A phenylalanine sits partway along one helix of the flagellar protein FlaF, its aromatic ring in a site otherwise dotted with polar and aliphatic side chains. FlaF is our target, and the binder is a helical miniprotein of 69 residues.

Target sequence: MQEATDAYTKVGKITRTPRDLEASLLLKAASQLQSIKDNWGSESEKLEEALLYNRKLWTIFMSTITQADNPMPIDVKNNIASLGAFVLHQTLVVQNGPGTSDMLTSLISINRELAAGLHASAA

Starting binder: SARERLARMLERLRVNLEGALRSLKRRLRELQREGGGEARREAALVARLIRLVKIALGLVRQQEREVAA

Computed backbone of the complex, before any changes:
Amino acid sequence: MQEATDAYTKVGKITRTPRDLEASLLLKAASQLQSIKDNWGSESEKLEEALLYNRKLWTIFMSTITQADNPMPIDVKNNIASLGAFVLHQTLVVQNGPGTSDMLTSLISINRELAAGLHASAA
Amino acid sequence: SARERLARMLERLRVNLEGALRSLKRRLRELQREGGGEARREAALVARLIRLVKIALGLVRQQEREVAA
Repeated sequence: MQEATDAYTKVGKITRTPRDLEASLLLKAASQLQSIKDNWGSESEKLEEALLYNRKLWTIFMSTITQADNPMPIDVKNNIASLGAFVLHQTLVVQNGPGTSDMLTSLISINRELAAGLHASAA
Repeated sequence: SARERLARMLERLRVNLEGALRSLKRRLRELQREGGGEARREAALVARLIRLVKIALGLVRQQEREVAA
């Protein structure tokens, strides 16, 4: 079961602002990665699941950003897609790299900052 | 080779992100000139995207240097 896919769909039906849904999912993914970073010795076995969750979230997010009914300006859409391509690349780097917790920092920061930006734009 | 494929992928990603940065900076200037509530909300998102693209560019450029070494 793809938890990120199901959560995205279900919460979207409940909430009134799609930007708030996207922000909350990005923050959830960031929280999972942050926990692993903070507890590297004891939680590294969870890393593959957290990276997979983030990858699936970004894949879905990039797909929904290109839909015709998404009201974001085209320049914003294209640039989020560019950032998404980096996120997918960086996920592979972390999966195949030497396994240091510092490798998670960029993924966490990207999710948190994008979430903050999406939340502010919803207002 | 795997090294050569990685280098080409990093170059493509860097070029893409550099284009994104230029586009976002241009858009931010337009929004600042327009003013108003809707423009301010989009400008806040665009400014965050600029910062995020800069972070990604820094890492990609670092990885390019590592592959070249």

Every structure and outcome here is computed, not measured, with each effect drawn from a comparison of predicted interfaces. Each mutant makes one replacement in the reference, the best binder so far, and only improvements carry forward.

Binder Leu24, on the first helix, rests against target Asn79. Is L24F predicted to strengthen or weaken binding?

Prediction: Strengthen it, and L24F joins the reference. Phe24 still meets Asn79, which gains a hydrogen bond from binder Ser23. Binder Arg48 also packs against target Glu113, while binder Glu42 leaves target Pro73. The larger ring may seat this helix better.

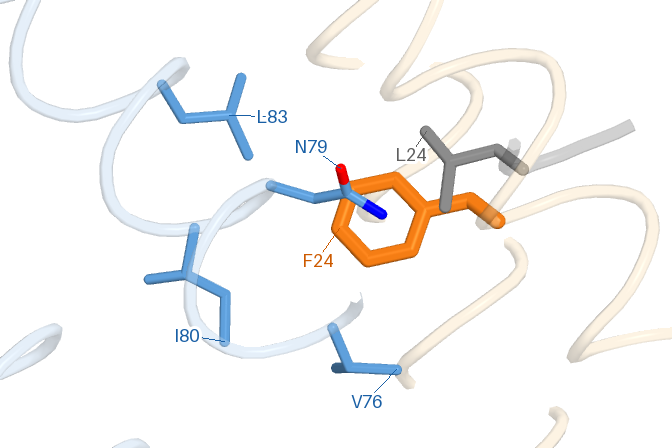
L24F beside target Val76 and Asn79, with the old side chain gray, the new one orange and target residues blue. Only one of the repeated predictions is pictured each time, with dashes for its possible hydrogen bonds; only those that persist from model to model count as bonds in the text.

Binder Leu59, on the second helix, touches target Phe86. Which way does L59V shift affinity?

Prediction: Upward; affinity likely rises sharply, and L59V is kept. Val59 holds the Phe86 contact, and binder Ile55 now reaches target Ser106. A shorter side chain probably lets the helix settle closer.

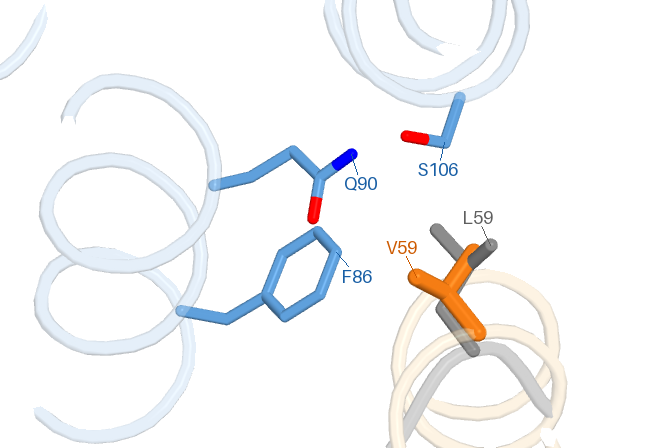
L59V with target Phe86, Gln90 and Ser106.

Binder Leu45 lies over target Gly117 and Leu118. Is L45G better, worse or a tie?

Prediction: Far worse. Glycine makes no stable contact, the binder shifts, and its Leu17 and Arg41 lose contacts too. Leucine seems to fill the space above the target's glycine, and a glycine in the binder may also loosen the helix.

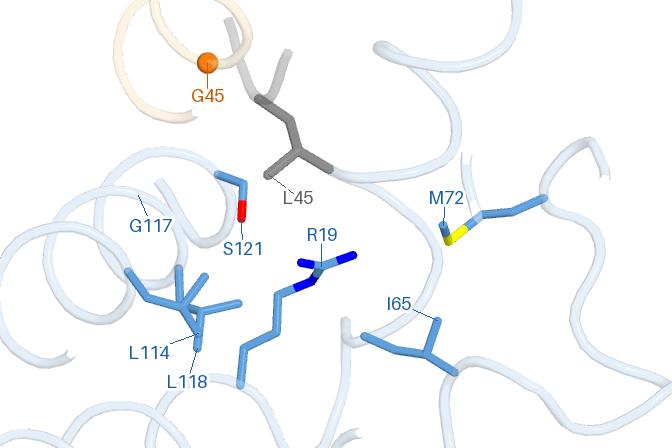
L45G with target Gly117, Leu118 and Ser121.

Binder Leu17 sits against target Ser82 and Leu83. Does L17I sacrifice binding strength?

Prediction: Yes, much of the modelled strength goes. Ile17 touches target Phe86 instead. The two side chains are equal in size, so the likely problem is shape: isoleucine branches nearer the backbone.

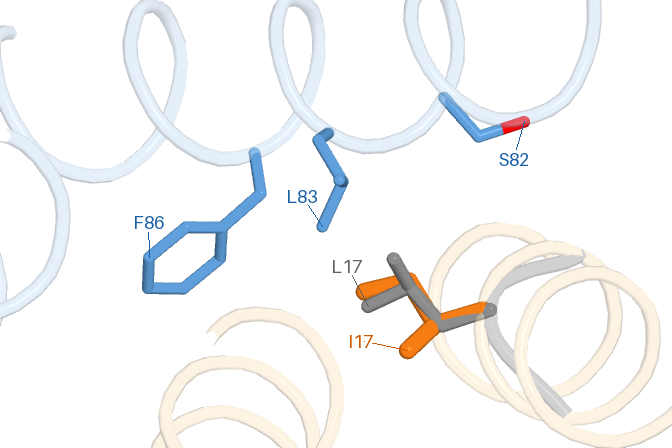
L17I with target Ser82, Leu83 and Phe86.

Binder Phe24 leans on target Asn79. How does the reversal F24L affect the bound state?

Prediction: The modelled complex is strongly destabilised. Leucine still touches Asn79, and binder Asn16 and Glu42 regain contacts, but binder Ser23 loses its hydrogen bond, and Leu17 and Arg41 each lose a contact. Again, the ring appears to position its neighbours.

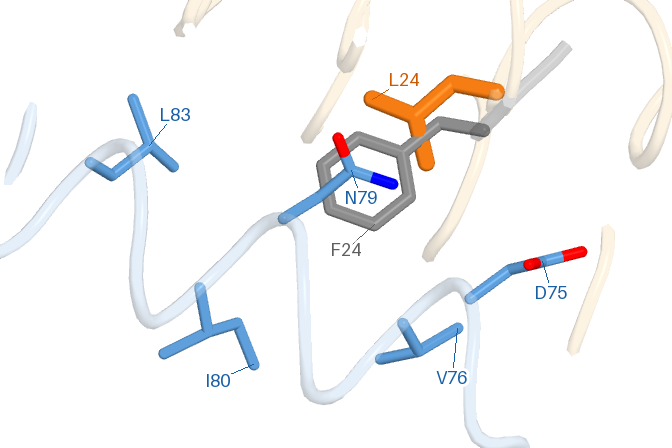
F24L with target Val76, Asn79 and Ile80.

Binder Arg27 packs against target Val76. Will R27V let the binder engage more strongly?

Prediction: No, it is expected to engage far less strongly. Val27 finds no lasting partner, and binder Leu17 and Arg41 shed contacts. Valine is probably too short to span the gap.

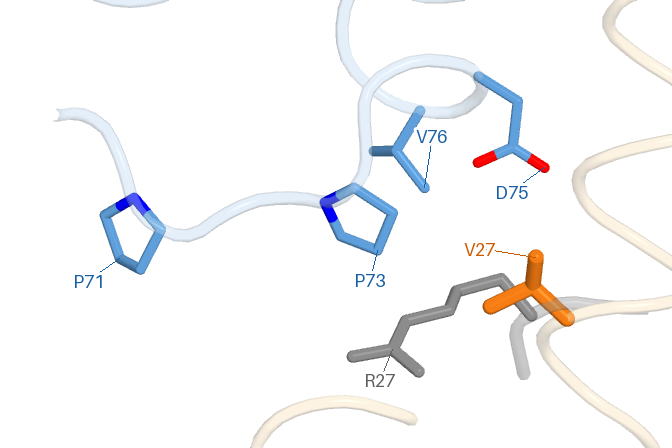
R27V with target Pro73, Asp75 and Val76.

Binder Gln63 hydrogen-bonds to target His89 and Gln90. Should Q63D strengthen or weaken binding?

Prediction: Binding is predicted to weaken greatly. Asp63 only grazes the pair. Being shorter and unable to donate a hydrogen bond, aspartate presumably cannot copy glutamine's arrangement.

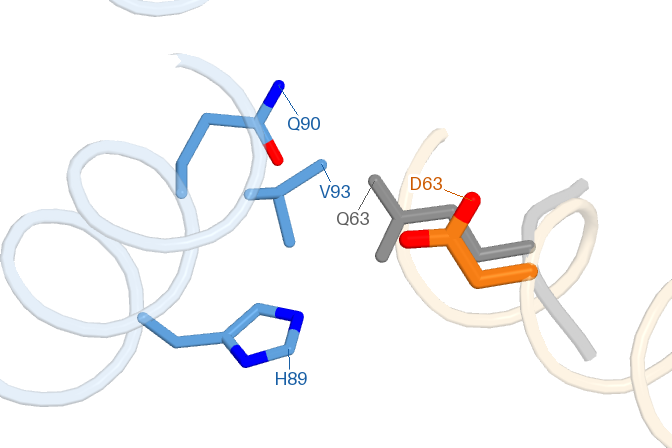
Q63D with target His89, Gln90 and Val93.

Binder Glu42 forms a salt bridge with target Arg19. In which direction does E42Y move affinity?

Prediction: Downward; affinity likely drops steeply. Tyr42 holds on to nothing, and binder Leu17 and Arg41 lose contacts. A new salt bridge from binder Arg27 to target Asp75 apparently cannot make up for the lost one.

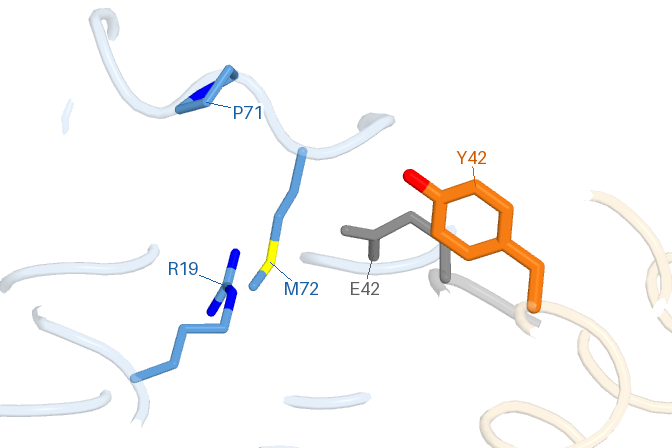
E42Y with target Arg19, Pro71 and Met72.

Binder Ser23 makes a hydrogen bond with target Asn79. Better, worse or tie for S23H?

Prediction: Much worse. The binder has no reliable placement, so contacts cannot explain the result. Histidine may simply be too bulky here.

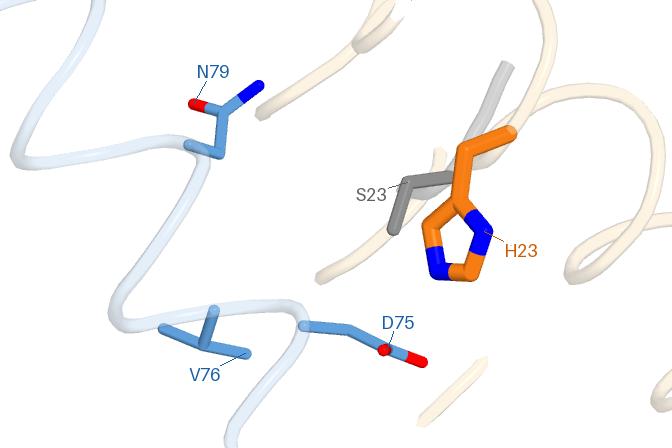
S23H with target Asp75, Val76 and Asn79.

E42I puts isoleucine where binder Glu42 pairs with target Arg19. Does it cost binding strength?

Prediction: Yes, the computed cost is large. As with tyrosine, the position disengages, binder Leu17 and Arg41 lose contacts, and binder Arg27 pairs with target Asp75. Two differently shaped neutral residues behaving alike suggests that the negative charge matters.

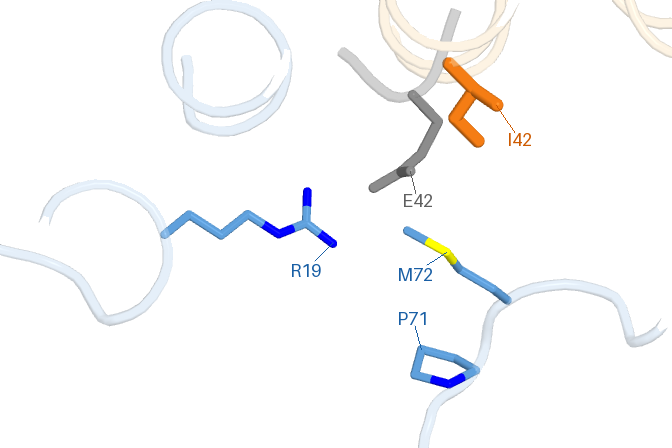
E42I with target Arg19, Pro71 and Met72.

Binder Ala56 nestles against target Phe86. What does A56G do to the bound state?

Prediction: It greatly destabilises the modelled complex. Gly56 hardly reaches the ring. Removing the methyl group probably costs both close packing and helix stability.

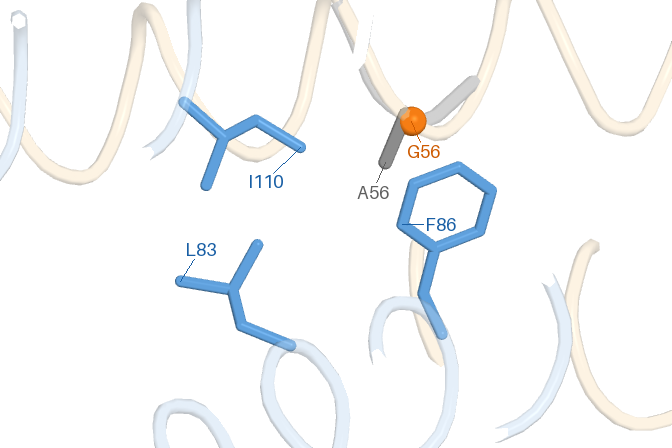
A56G with target Leu83, Phe86 and Ile110.

Binder Arg41 lies along target Ser121 and Ala123. Will R41A give a stronger grip?

Prediction: No, a far weaker one is expected. Ala41 keeps no steady contact, binder Arg48 loses its packing on target Glu113 and Gly117, and binder Leu17 leaves target Leu83. A long side chain may brace this end of the helix.

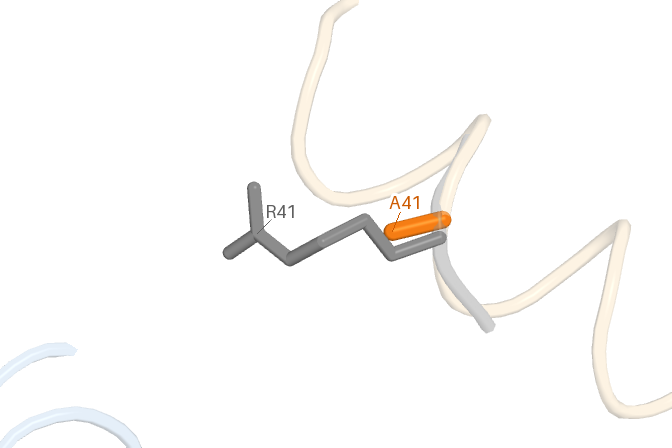
R41A, with the old binder laid onto the new pose and no target residue close enough to draw.

L45Q replaces the binder leucine covering target Gly117 and Leu118. Is binding strengthened or weakened?

Prediction: Predicted binding weakens markedly. Gln45 merely brushes target Gly117 and Ser121, and binder Leu17 and Arg41 each lose a contact. Taken with glycine, this suggests the patch needs hydrophobic bulk.

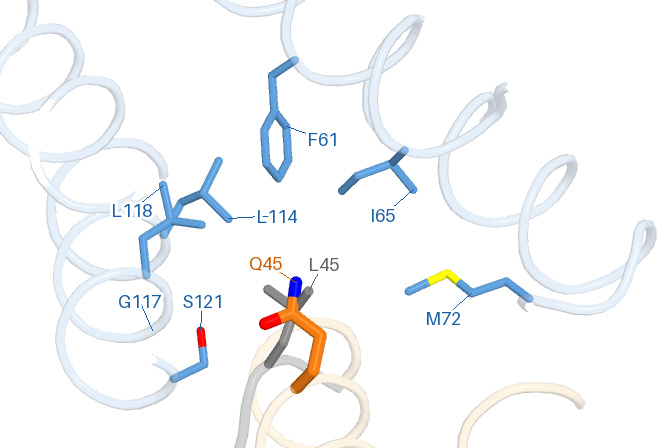
L45Q with target Gly117, Leu118 and Ser121.

Binder Ala20 sits against target Asn79. Which way does A20Y push affinity?

Prediction: Downward; affinity likely falls a long way. No trustworthy pose emerges, leaving no contacts to read. A plausible guess is that tyrosine cannot fit where the helices approach closely.

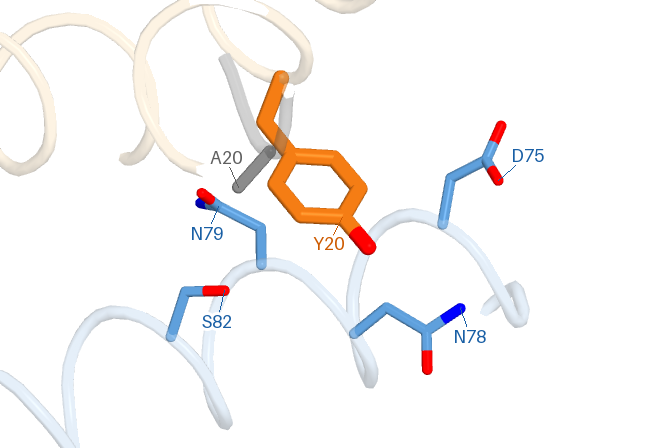
A20Y with target Asn78, Asn79 and Ser82.

R41N swaps out the binder arginine resting on target Ser121 and Ala123. Better, worse or tie?

Prediction: Far worse. Asn41 just skims target Ala120 and Ser121, and binder Leu17 and Arg48 lose the same contacts as with alanine. Asparagine, too, seems to lack the reach.

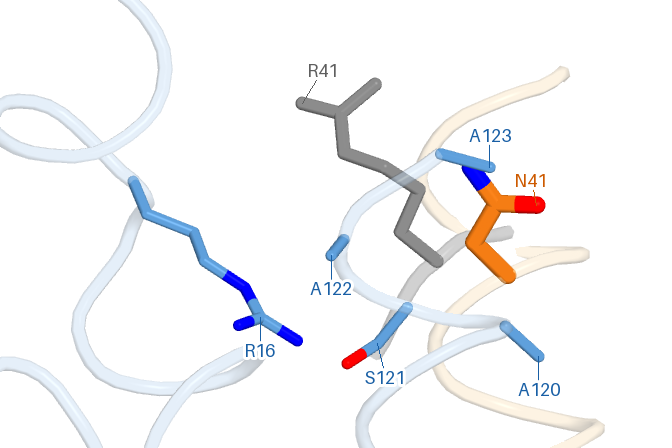
R41N with target Ala120, Ser121 and Ala123.

Binder Leu52 touches target Leu83, Ile110, Glu113 and Leu114. Does L52A give up binding strength?

Prediction: No, predicted strength improves, and L52A enters the reference. Ala52 keeps only Leu83 and Ile110, while binder Leu17 and Val53 lose touch with Leu83. These losses do not explain the gain, though leucine may have been crowding the interface.

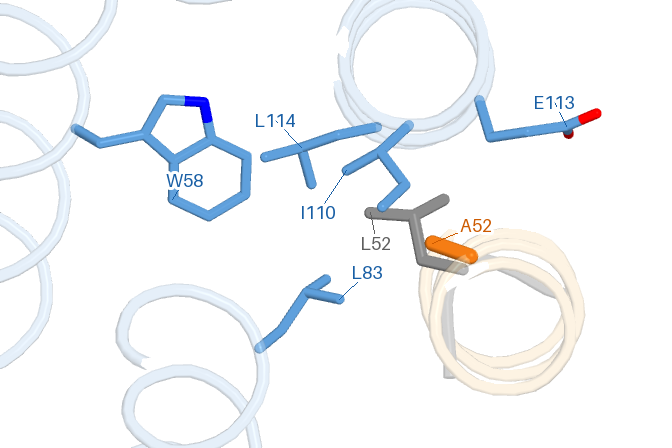
L52A with target Leu83, Ile110, Glu113 and Leu114.

Binder Ala52 now rests on target Leu83 and Ile110. How does A52W affect the bound state?

Prediction: The modelled complex is severely destabilised, with no dependable pose. Alanine beats both leucine and tryptophan, which suggests that room is scarce here.

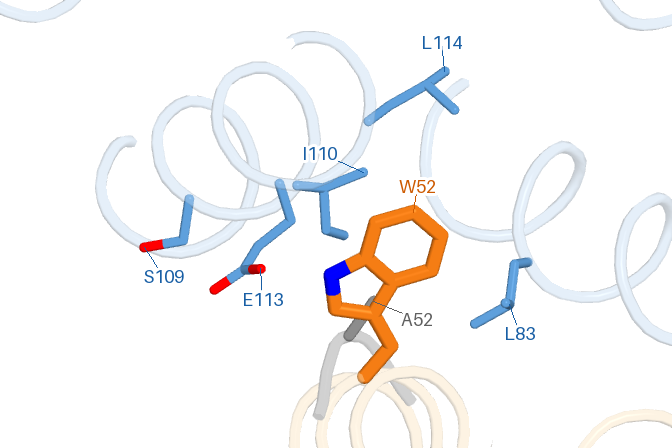
A52W with target Leu83, Ile110 and Leu114.

R41M puts methionine where binder Arg41 meets target Ser121 and Ala123. Will the binder engage more strongly?

Prediction: No, it is expected to engage about as strongly, so the reference keeps arginine. Met41 makes the same contacts. Alongside alanine and asparagine, this implies that length matters more than charge.

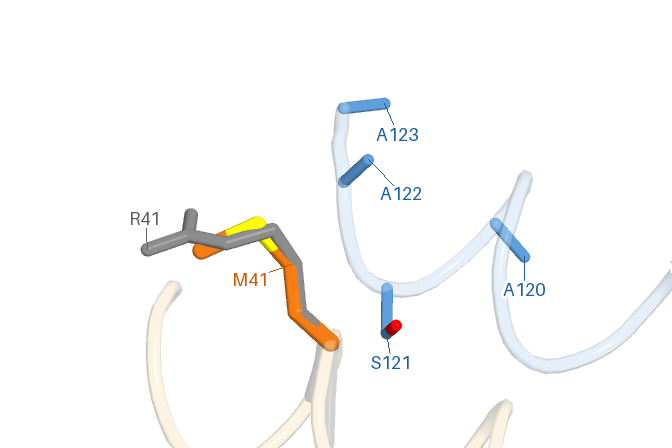
R41M with target Ser121, Ala122 and Ala123.

The best design overall is L24F/L52A/L59V, which has a confidently modelled interface and is predicted to bind far better than the start.

Final binder: SARERLARMLERLRVNLEGALRSFKRRLRELQREGGGEARREAALVARLIRAVKIALGVVRQQEREVAA

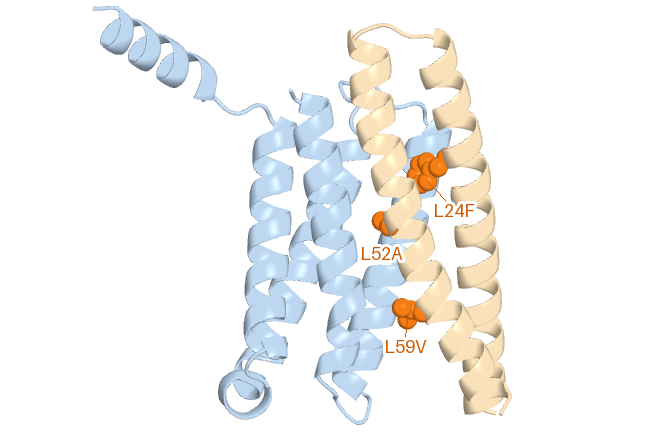
The whole final complex, target pale blue and binder pale orange, with the side chains of L24F/L52A/L59V as orange spheres.

So what does FlaF want from a binder? The predictions favor compact nonpolar side chains at the centre: binder Ala52 against target Leu83 and Ile110, and binder Ala56 and Val59 against target Phe86. Around target Asn79, they favor a small Ala20, a hydrogen-bonding Ser23 and an aromatic Phe24 on the binder. Leucine suits binder position 17, by target Ser82, and position 45, over target Gly117 and Leu118.

At the edges, the predictions favor reach and matched polarity. Binder Glu42 pairs with target Arg19, binder Gln63 bonds to target His89 and Gln90, and long side chains suit binder positions 27 (arginine) and 41 (arginine or methionine). They argue against bulky rings at binder positions 20, 23 and 52, glycine at 45 or 56, isoleucine at 17, a polar residue at 45, a neutral one at 42, and shorter side chains at 27, 41 and 63.